Swaps in an Antibody Fv Against a Bacterial Ribosome-Associated Protein

The target is a ribosome-associated protein from Bacteria.

Target sequence: MTDEGAASGEPLRLDQFLKLSGVVDSGGHAKVLIQSGEVKVNGETETRRRRKLAGGETVELGGKRMTVPPQPL

Starting antibody Fv, each chain (H: heavy, L: light) numbered sequentially from its first residue: VH: EVQLQQSGPELVKPGASVKISCKASGYTFTKSPMNWVKQSPEKSLEWIGEMKPALGWATYNQNFKAKATLTVDQSSSTAYMQLKSLTSEDSAVYYCARAGLLNPDTVAYAMDVWGTGTTVTVSS VL: DIQMTQSPASLSASVGATVTITCRTSENVSNSLAWYQQRQGKSPQLLVYAASNLADGVPSRFSGSGSGTQYSLKINSLQSEDVARYYCQHGFTPPYTFGGGTQLEIK

The two are predicted to dock like this:
């Protein structure tokens, strides 16, 4: 499934990160939040749902601020 | 019904390690982060860390980075916390707790289901 | 780390009274604040999330309010079963720290 691309070694997209972090219940919900301008990456509003995350970024939406861990397992 | 069943009480000697289990049922294990919390005999609560099961990523309270290791077994829907180099200060009740979406219209992060608790007693 | 200052540390009130517990945070937590109830010998249970949302099954005599760095839990028409220890916690950014707790007793 495309939303499981993190397990294949590809960089996580912003929408996948939000879904897999448990802060939204679906990719559709993540899409709406991102495209409506509710999500910031490194302090800047990000509207591209497929923005790649390299590790170390700060992701903020509403009542939540998270740091993307450095590159993975 | 969502349940988090923890392993039973542990009586251990100083210097030993213990591994506490937290078996989840009634929801999709990989969709919600699992948190671990220490409750001291003085009743204070300390957040130990969070495991994102789908990613295998743990985030730790700095105070627990040298003490705790969080892991998961997705196939059994079970989260684990290992505590090492135990001292009397580690005697406490340890909880797992699911953090998750409580309402599809909010991104609020709260621990909506708590495990049964695991008492760890480190003998003098 | 975000410091959580919960007050009072203990509270005694009569059945039927209204009580308020407060939680101050050292920085804005963007309403990512939860309240928990822990009865003697039990696991904590969620009462309020996102500052003011009542969790399912929680009696309507409980309510949460606040924003920014100041939050409150209010119990109207106090009942004997409300004897418990109460905690606030922010869920904004790790570490997700707890307040020191408030022990509620019946006079």
């Amino acid at each position: 499934m495309t939303d499981e691309g993190a397990a294949s070694g590809e960089p996580l997209r912003l929408d996948q990160f939000l879904k897999l972090s448990g802060v939204v219940d679906s990719g559709g919900h993540a899409k709406v939040l991102i495209q409506s301008g509710e999500v910031k990456v490194n302090g800047e509003t990000e509207t591209r749902r497929r923005r790649k995350l390299a590790g170390g970024e700060t992701v903020e939406l509403g009542g939540k601020r998270m740091t993307v861990p450095p590159q993975p397992l | 019904e969502v349940q988090l069943q923890q392993s039973g009480p542990e009586l251990v000697k100083p210097g030993a390690s213990v591994k506490i289990s937290c078996k989840a049922s009634g929801y999709t294990f990989t969709k919600s982060p699992m948190n671990w919390v220490k409750q001291s005999p003085e009743k204070s609560l300390e957040w130990i860390g969070e495991m994102k099961p789908a990613l295998g990523w743990a985030t730790y309270n700095q105070n627990f980075k040298a003490k705790a290791t969080l892991t998961v077994d997705q196939s059994s829907s079970t989260a684990y916390m290992q505590l090492k180099s135990l001292t009397s200060e580690d005697s406490a009740v340890y909880y797992c707790a699911r953090a998750g979406l409580l309402n599809p219209d909010t991104v609020a992060y709260a621990m909506d289901v708590w495990g049964t608790g695991t008492t760890v007693t480190v003998s003098s | 780390d975000i410091q959580m200052t919960q007050s009072p540390a203990s509270l005694s009130a009569s059945v039927g009274a209204t009580v308020t517990i407060t939680c101050r945070t050292s920085e804005n937590v963007s309403n990512s604040l939860a309240w928990y109830q822990q009865r003697q010998g039990k696991s904590p249970q969620l009462l309020v999330y996102a500052a003011s949302n009542l969790a399912d099954g929680v009696p309507s005599r409980f309510s949460g309010s606040g924003s920014g760095t100041q939050y409150s839990l209010k119990i109207n028409s106090l009942q004997s079963e409300d004897v418990a220890r109460y905690y606030c916690q922010h869920g904004f950014t790790p570490p997700y720290t707890f307040g020191g707790g408030t022990q509620l007793e019946i006079k």

Every structure and every effect on binding described here was computed by a structure prediction model; none was measured in a laboratory.

1. The first mutant carried two light-chain swaps, L:S30D in CDR-L1 and L:F92M in CDR-L3. In the parent, L:S30 made only slight contact with the target's G62 and G63, while L:F92 packed against G63, K64 and R65 and shared a backbone-to-backbone hydrogen bond with R65. Together, L:S30D and L:F92M appeared inconsequential for predicted binding, and the parent was kept. L:D30 still grazed G63, and L:M92 kept the backbone bond but packed on R65 alone. Methionine is also hydrophobic, which may be why the loss of the ring cost so little.

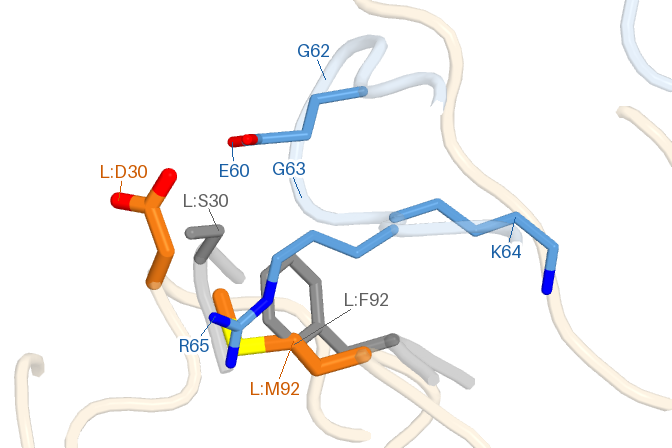
Close-up of L:S30D and L:F92M near the target's E60, G62, G63, K64 and R65, with old side chains in gray, new ones in orange and target residues in blue. Dashes in these pictures mark polar contacts in a single prediction; only those that persist from model to model count as bonds in the text.

2. The next swap was L:G91L, in CDR-L3. The glycine had no side chain to offer and made only slight contact with the target's G63 and K64. With L:G91L in place, the binder was predicted to outperform the parent, and this mutant became the new parent. The leucine itself touched G63 and K64 as lightly as the glycine had. The one new contact was elsewhere, where H:Y109 now packed on V23, so the contacts at position 91 do not explain the gain.

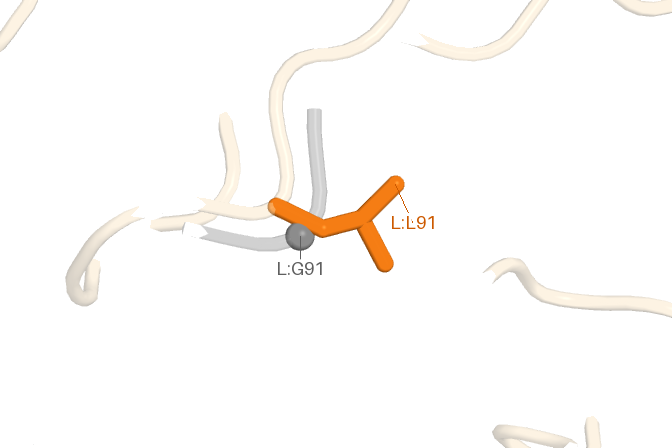
Close-up of L:G91L, with no target residue close enough to be drawn.

3. H:L55N changed a residue in CDR-H2. In the parent, H:L55 packed on the target's L20, one hydrophobic side chain against another. What H:L55N did, basically, was reduce predicted binding, and by a large margin; the parent stayed as it was. The model gave no reliable placement for the new asparagine, so its contacts cannot be described. The likely reason is polarity: asparagine is a poor substitute for a greasy side chain that faces a leucine.

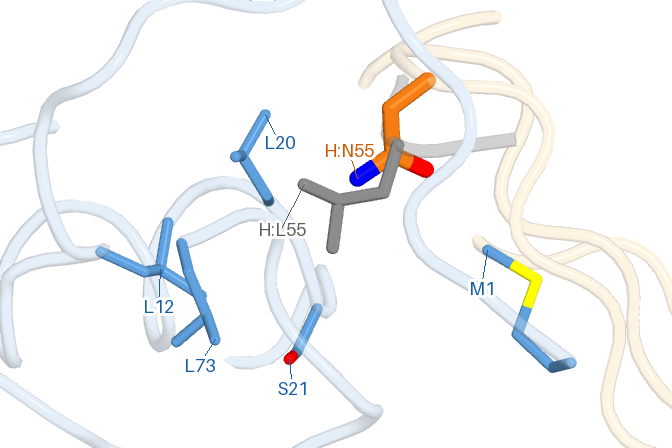
Close-up of H:L55N, with the target's M1, L12, L20, S21 and L73.

4. H:P104R fell in CDR-H3, where the parent's proline made only slight contact with the target's D25 and H29. The binder bearing H:P104R outperformed the parent in the prediction and replaced it. The arginine packed on D25 and H29 and formed a salt bridge with D25, and its backbone hydrogen-bonded to H29. Some contacts also shifted elsewhere: H:P33 gained G22 and H:V107 gained L33, while H:L101 lost V23 and L:F92 lost K64. The gain probably came from placing a polar side chain beside D25, where proline had nothing polar to offer.

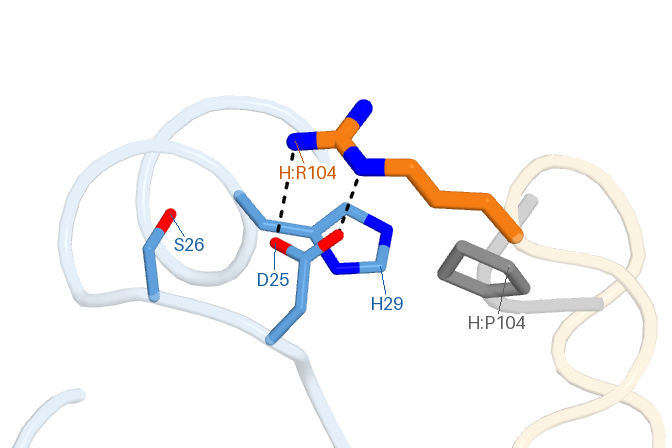
Close-up of H:P104R, with the target's D25, S26 and H29.

5. L:S32Q lengthened a side chain in CDR-L1. The parent's serine packed on the target's G63 and hydrogen-bonded to that residue's backbone. With L:S32Q, the binder appeared, in the model, to bind the target far less tightly, so the parent was retained. Glutamine still packed on G63, but its hydrogen bond now went to the backbone of G62. Because polar contact survived, lost polarity is an unlikely cause; the greater size of glutamine may have suited this spot poorly.

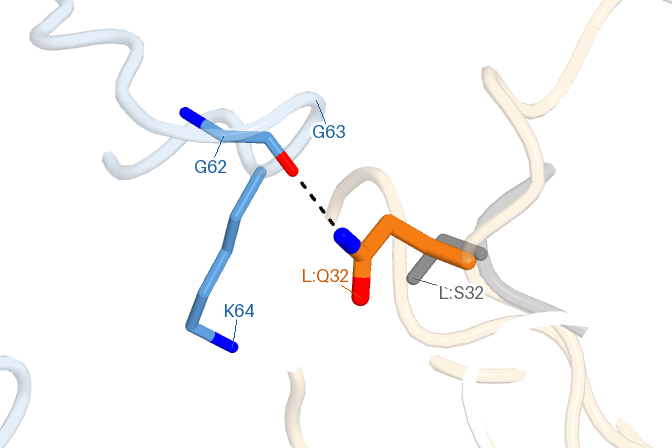
Close-up of L:S32Q, with the target's G62, G63 and K64.

6. H:T59I was a swap in CDR-H2 at a residue with no steady contact to the target. Carrying H:T59I, the complex with the target was predicted to be less stable than the parent's, and the swap was not carried forward. The isoleucine made no steady contact either. Nothing in the contacts accounts for the loss, which shows that a position can matter to a prediction without visibly touching the target.

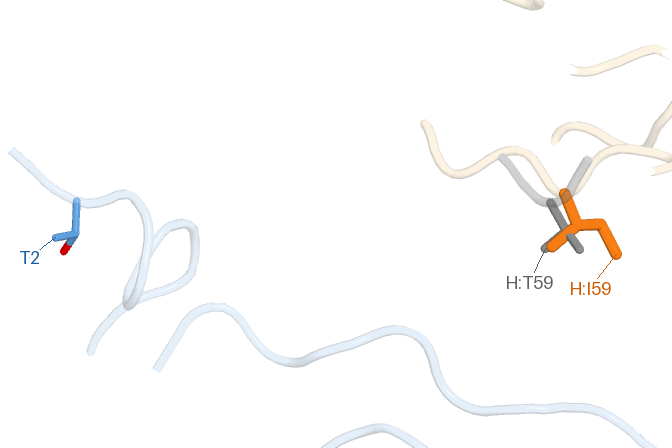
Close-up of H:T59I, with the target's T2.

7. This mutant combined H:A99I in CDR-H3 with L:F92Y in CDR-L3. H:A99 had no steady contact with the target, whereas L:F92 packed on G63 and R65 and kept its backbone-to-backbone hydrogen bond with R65. The pair H:A99I and L:F92Y appeared beneficial to predicted binding, and both swaps entered the new parent. H:I99 still made no steady contact. L:Y92 kept the backbone bond and its packing on R65 but no longer packed on G63, and H:V107 newly packed on G62. Tyrosine preserved the aromatic ring, but the contacts do not show which of the two swaps brought the gain.

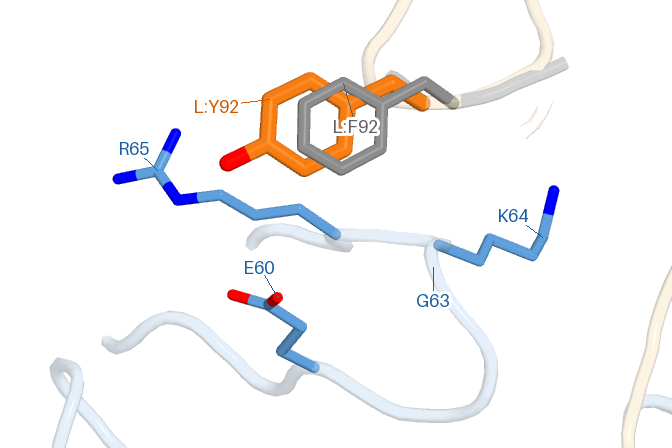
Close-up of L:F92Y, with the target's E60, G63, K64 and R65.

8. Two CDR-H2 swaps, H:K52R and H:L55I, were made together. In the parent, H:K52 packed on the target's S21 and H:L55 on L20. With H:K52R and H:L55I in place, the binder was predicted to underperform the parent, which was therefore kept. Each new residue packed on the same target residue as the one it replaced. Both swaps were chemically conservative, and the contacts neither explain the loss nor say which swap was responsible.

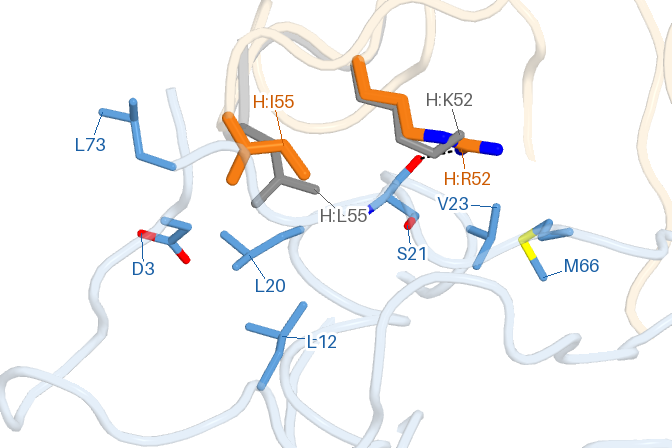
Close-up of H:K52R and H:L55I, with the target's D3, L12, L20, S21, V23, M66 and L73.

9. H:L55D returned to the same CDR-H2 leucine, which in the parent still packed on the target's L20. What H:L55D did, basically, was reduce predicted binding, again by a large margin, and the parent did not change. The aspartate could not be placed with confidence, so no contacts can be given for it. A negative charge is even less at home against a leucine than a neutral polar group, and that is the probable reason.

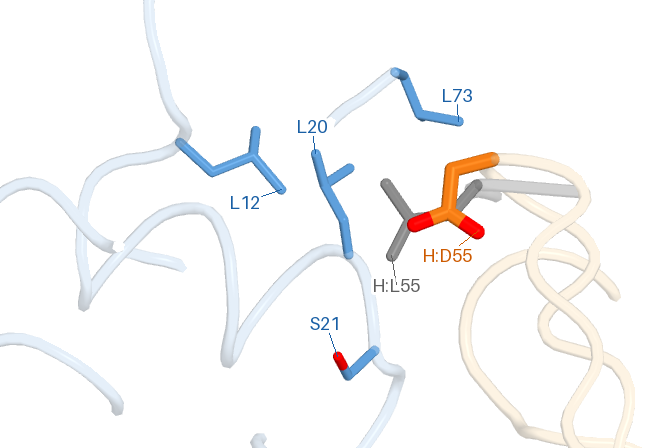
Close-up of H:L55D, laid onto the pose of the earlier design, with the target's L12, L20, S21 and L73.

10. L:Y92H replaced the tyrosine now in CDR-L3, which packed on the target's R65 and shared a backbone-to-backbone hydrogen bond with it. The binder bearing L:Y92H performed like the parent in the prediction, and the parent was kept. Histidine retained the backbone bond and added side-chain hydrogen bonds to R65 and to the backbone of G63, but it lost the packing on R65. The new polar contacts may simply have offset the lost packing.

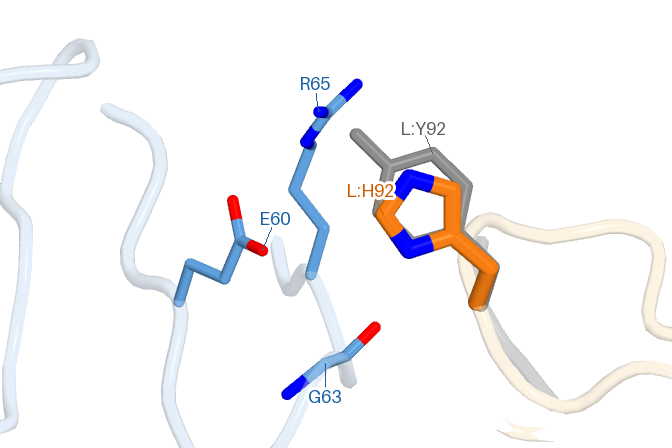
Close-up of L:Y92H, with the target's E60, G63 and R65.

11. L:Y96K altered another CDR-L3 residue. The parent's tyrosine made a hydrogen bond to the target's K64. With L:Y96K, the binder appeared, in the model, to bind the target far less tightly, and the swap was dropped. The new lysine had no dependable position in the predicted complex. The likely reason is charge: the swap set one positive side chain near another, in place of a neutral partner for K64.

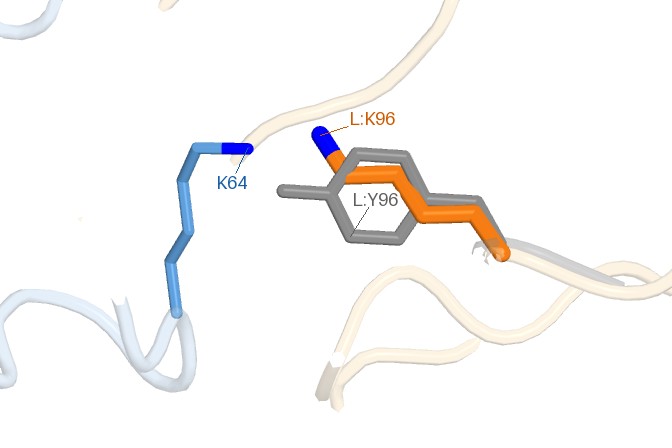
Close-up of L:Y96K, laid onto the pose of the earlier design, with the target's K64.

12. H:R104K exchanged one positive side chain for another in CDR-H3. The parent's arginine packed on the target's D25 and H29 and formed a salt bridge with D25, and its backbone hydrogen-bonded to H29. Carrying H:R104K, the complex with the target was predicted to be as stable as the parent's, and the parent stayed. Lysine reproduced every one of those contacts, and H:L101 also came to pack on D25. Like charge probably explains the like result.

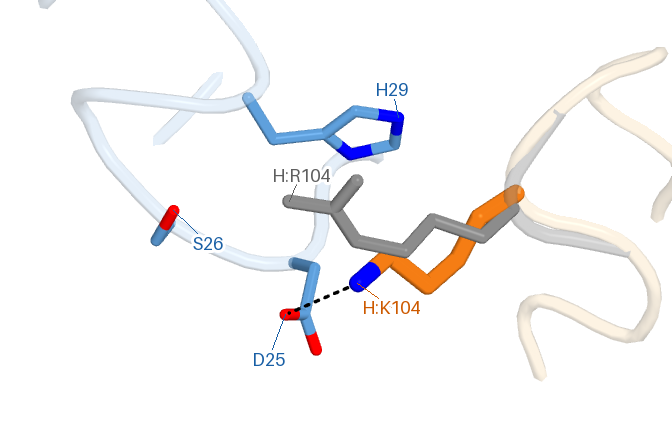
Close-up of H:R104K, with the target's D25, S26 and H29.

13. L:S30R placed a long, positive side chain in CDR-L1, where the parent's serine made slight contact with the target's E60 and G63. L:S30R appeared inconsequential for predicted binding, and the parent was unchanged. Despite its reach and charge, the arginine formed no salt bridge with E60 and made only slight contact with G63. With so little contact before or after, the residue probably had little influence here.

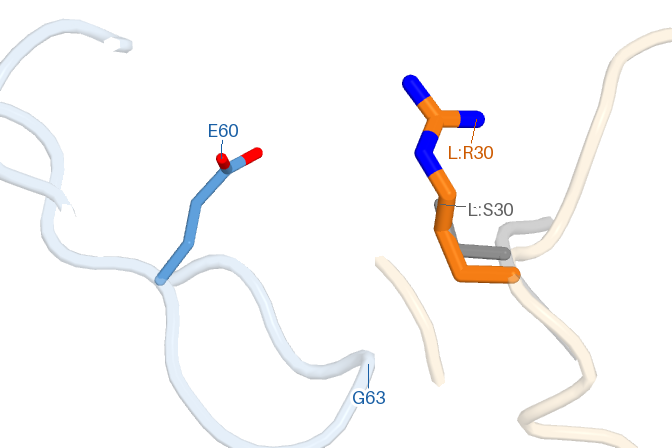
Close-up of L:S30R, with the target's E60 and G63.

14. H:W57Y in CDR-H2 was paired with H:V107P in CDR-H3. In the parent, H:W57 packed on the target's L12, F17 and P69, and H:V107 on L33, L61 and G62. With H:W57Y and H:V107P in place, the binder was predicted to outperform the parent, and the double mutant took over that role. H:Y57 packed on P69, P70 and L73, while H:P107 kept L33 and L61 but lost G62. H:K31 also gained a hydrogen bond to the backbone of D25. An aromatic ring generally suits a surface of prolines, but the credit cannot be divided between the swaps.

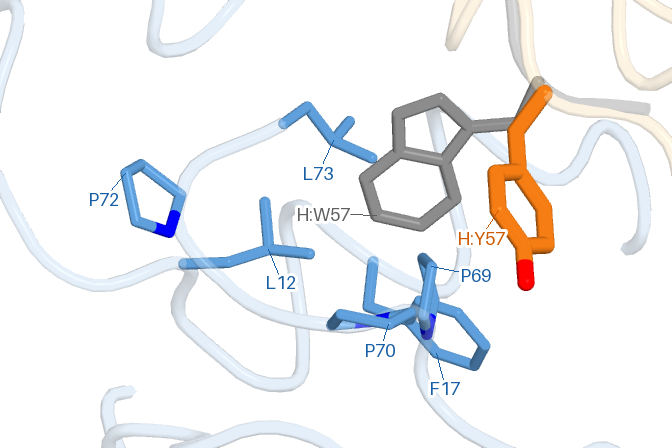
Close-up of H:W57Y, with the target's L12, F17, P69, P70, P72 and L73.

15. H:R104S shortened the CDR-H3 arginine and removed its charge. In the parent, that arginine packed on the target's D25 and H29 and formed a salt bridge with D25, while its backbone hydrogen-bonded to H29. What H:R104S did, basically, was leave predicted binding as it was, and the parent remained in place. Serine replaced the salt bridge with a hydrogen bond to D25 and kept the backbone bond to H29. Those surviving polar contacts may have been enough.

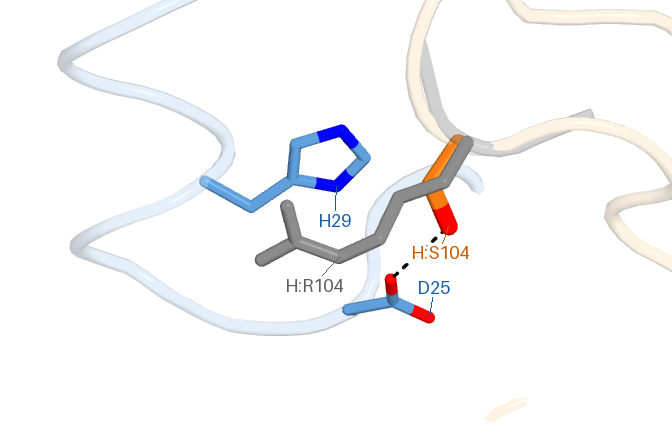
Close-up of H:R104S, with the target's D25 and H29.

16. The last mutant joined H:K52L in CDR-H2 with L:T93S in CDR-L3. In the parent, H:K52 packed on the target's S21 and hydrogen-bonded to it, and L:T93 made slight contact with R65. The binder bearing H:K52L and L:T93S performed like the parent in the prediction, so neither swap was adopted. H:L52 kept only the packing on S21, and L:S93 now packed on R65. Elsewhere, H:L55 gained F17, L:Y92 gained G63, and L:Y96 gained a hydrogen bond to the backbone of R65, while H:K31 lost its bond to D25. These gains and losses may have balanced.

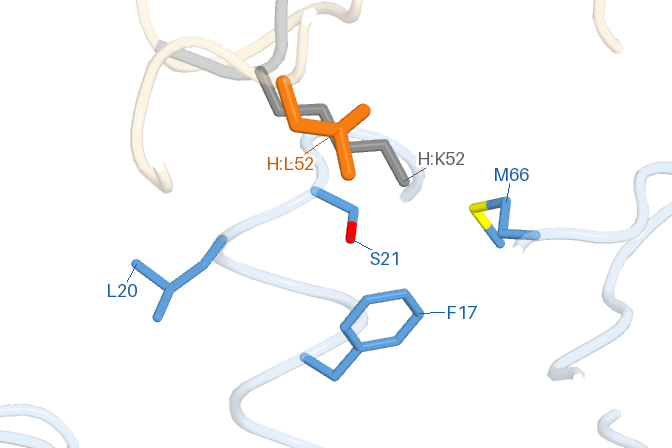
Close-up of H:K52L, with the target's F17, L20, S21 and M66.

The overall best was the mutant from trial 14. It carried L:G91L, H:P104R, H:A99I, L:F92Y, H:W57Y and H:V107P, and was predicted to bind far better than the starting design.

Best design: VH: EVQLQQSGPELVKPGASVKISCKASGYTFTKSPMNWVKQSPEKSLEWIGEMKPALGYATYNQNFKAKATLTVDQSSSTAYMQLKSLTSEDSAVYYCARIGLLNRDTPAYAMDVWGTGTTVTVSS VL: DIQMTQSPASLSASVGATVTITCRTSENVSNSLAWYQQRQGKSPQLLVYAASNLADGVPSRFSGSGSGTQYSLKINSLQSEDVARYYCQHLYTPPYTFGGGTQLEIK

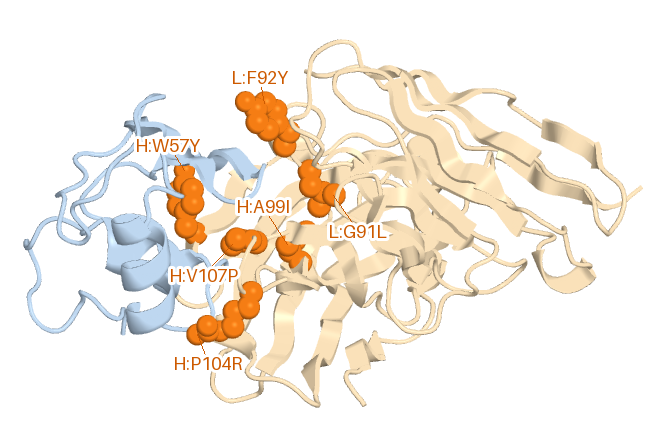
The whole final complex, with the target in pale blue, the binder in pale orange and the side chains that differ from the start as orange spheres.

What this target wants, as far as the predictions show, is a greasy contact on one side and well-matched polar contacts on the other. They favored leucine at H:55, against the target's L20; asparagine and aspartate there were heavily penalized, and isoleucine did no better than a loss when it came with H:K52R. At H:57 they favored an aromatic residue facing the target's P69, with tyrosine preferred to tryptophan only in company with H:V107P. At H:107, a compact hydrophobic residue kept contact with L33 and L61.

Beside the target's D25, H:104 called for a polar side chain: arginine, lysine and serine were predicted to be equivalent, so a full charge did not seem essential, while the original proline fared worse. On the light chain, the predictions favored keeping the small serine at L:32, by G63, and the tyrosine at L:96, by K64. A longer side chain at the first and a positive charge at the second are best avoided. Leucine at L:91 helped on its own, for reasons the contacts leave open.

Other positions were more forgiving. L:92 accepted several side chains while its backbone bond to R65 persisted, and L:30 seemed to matter little. H:59 is a caution: it touched nothing steadily, yet the predictions favored leaving its threonine alone.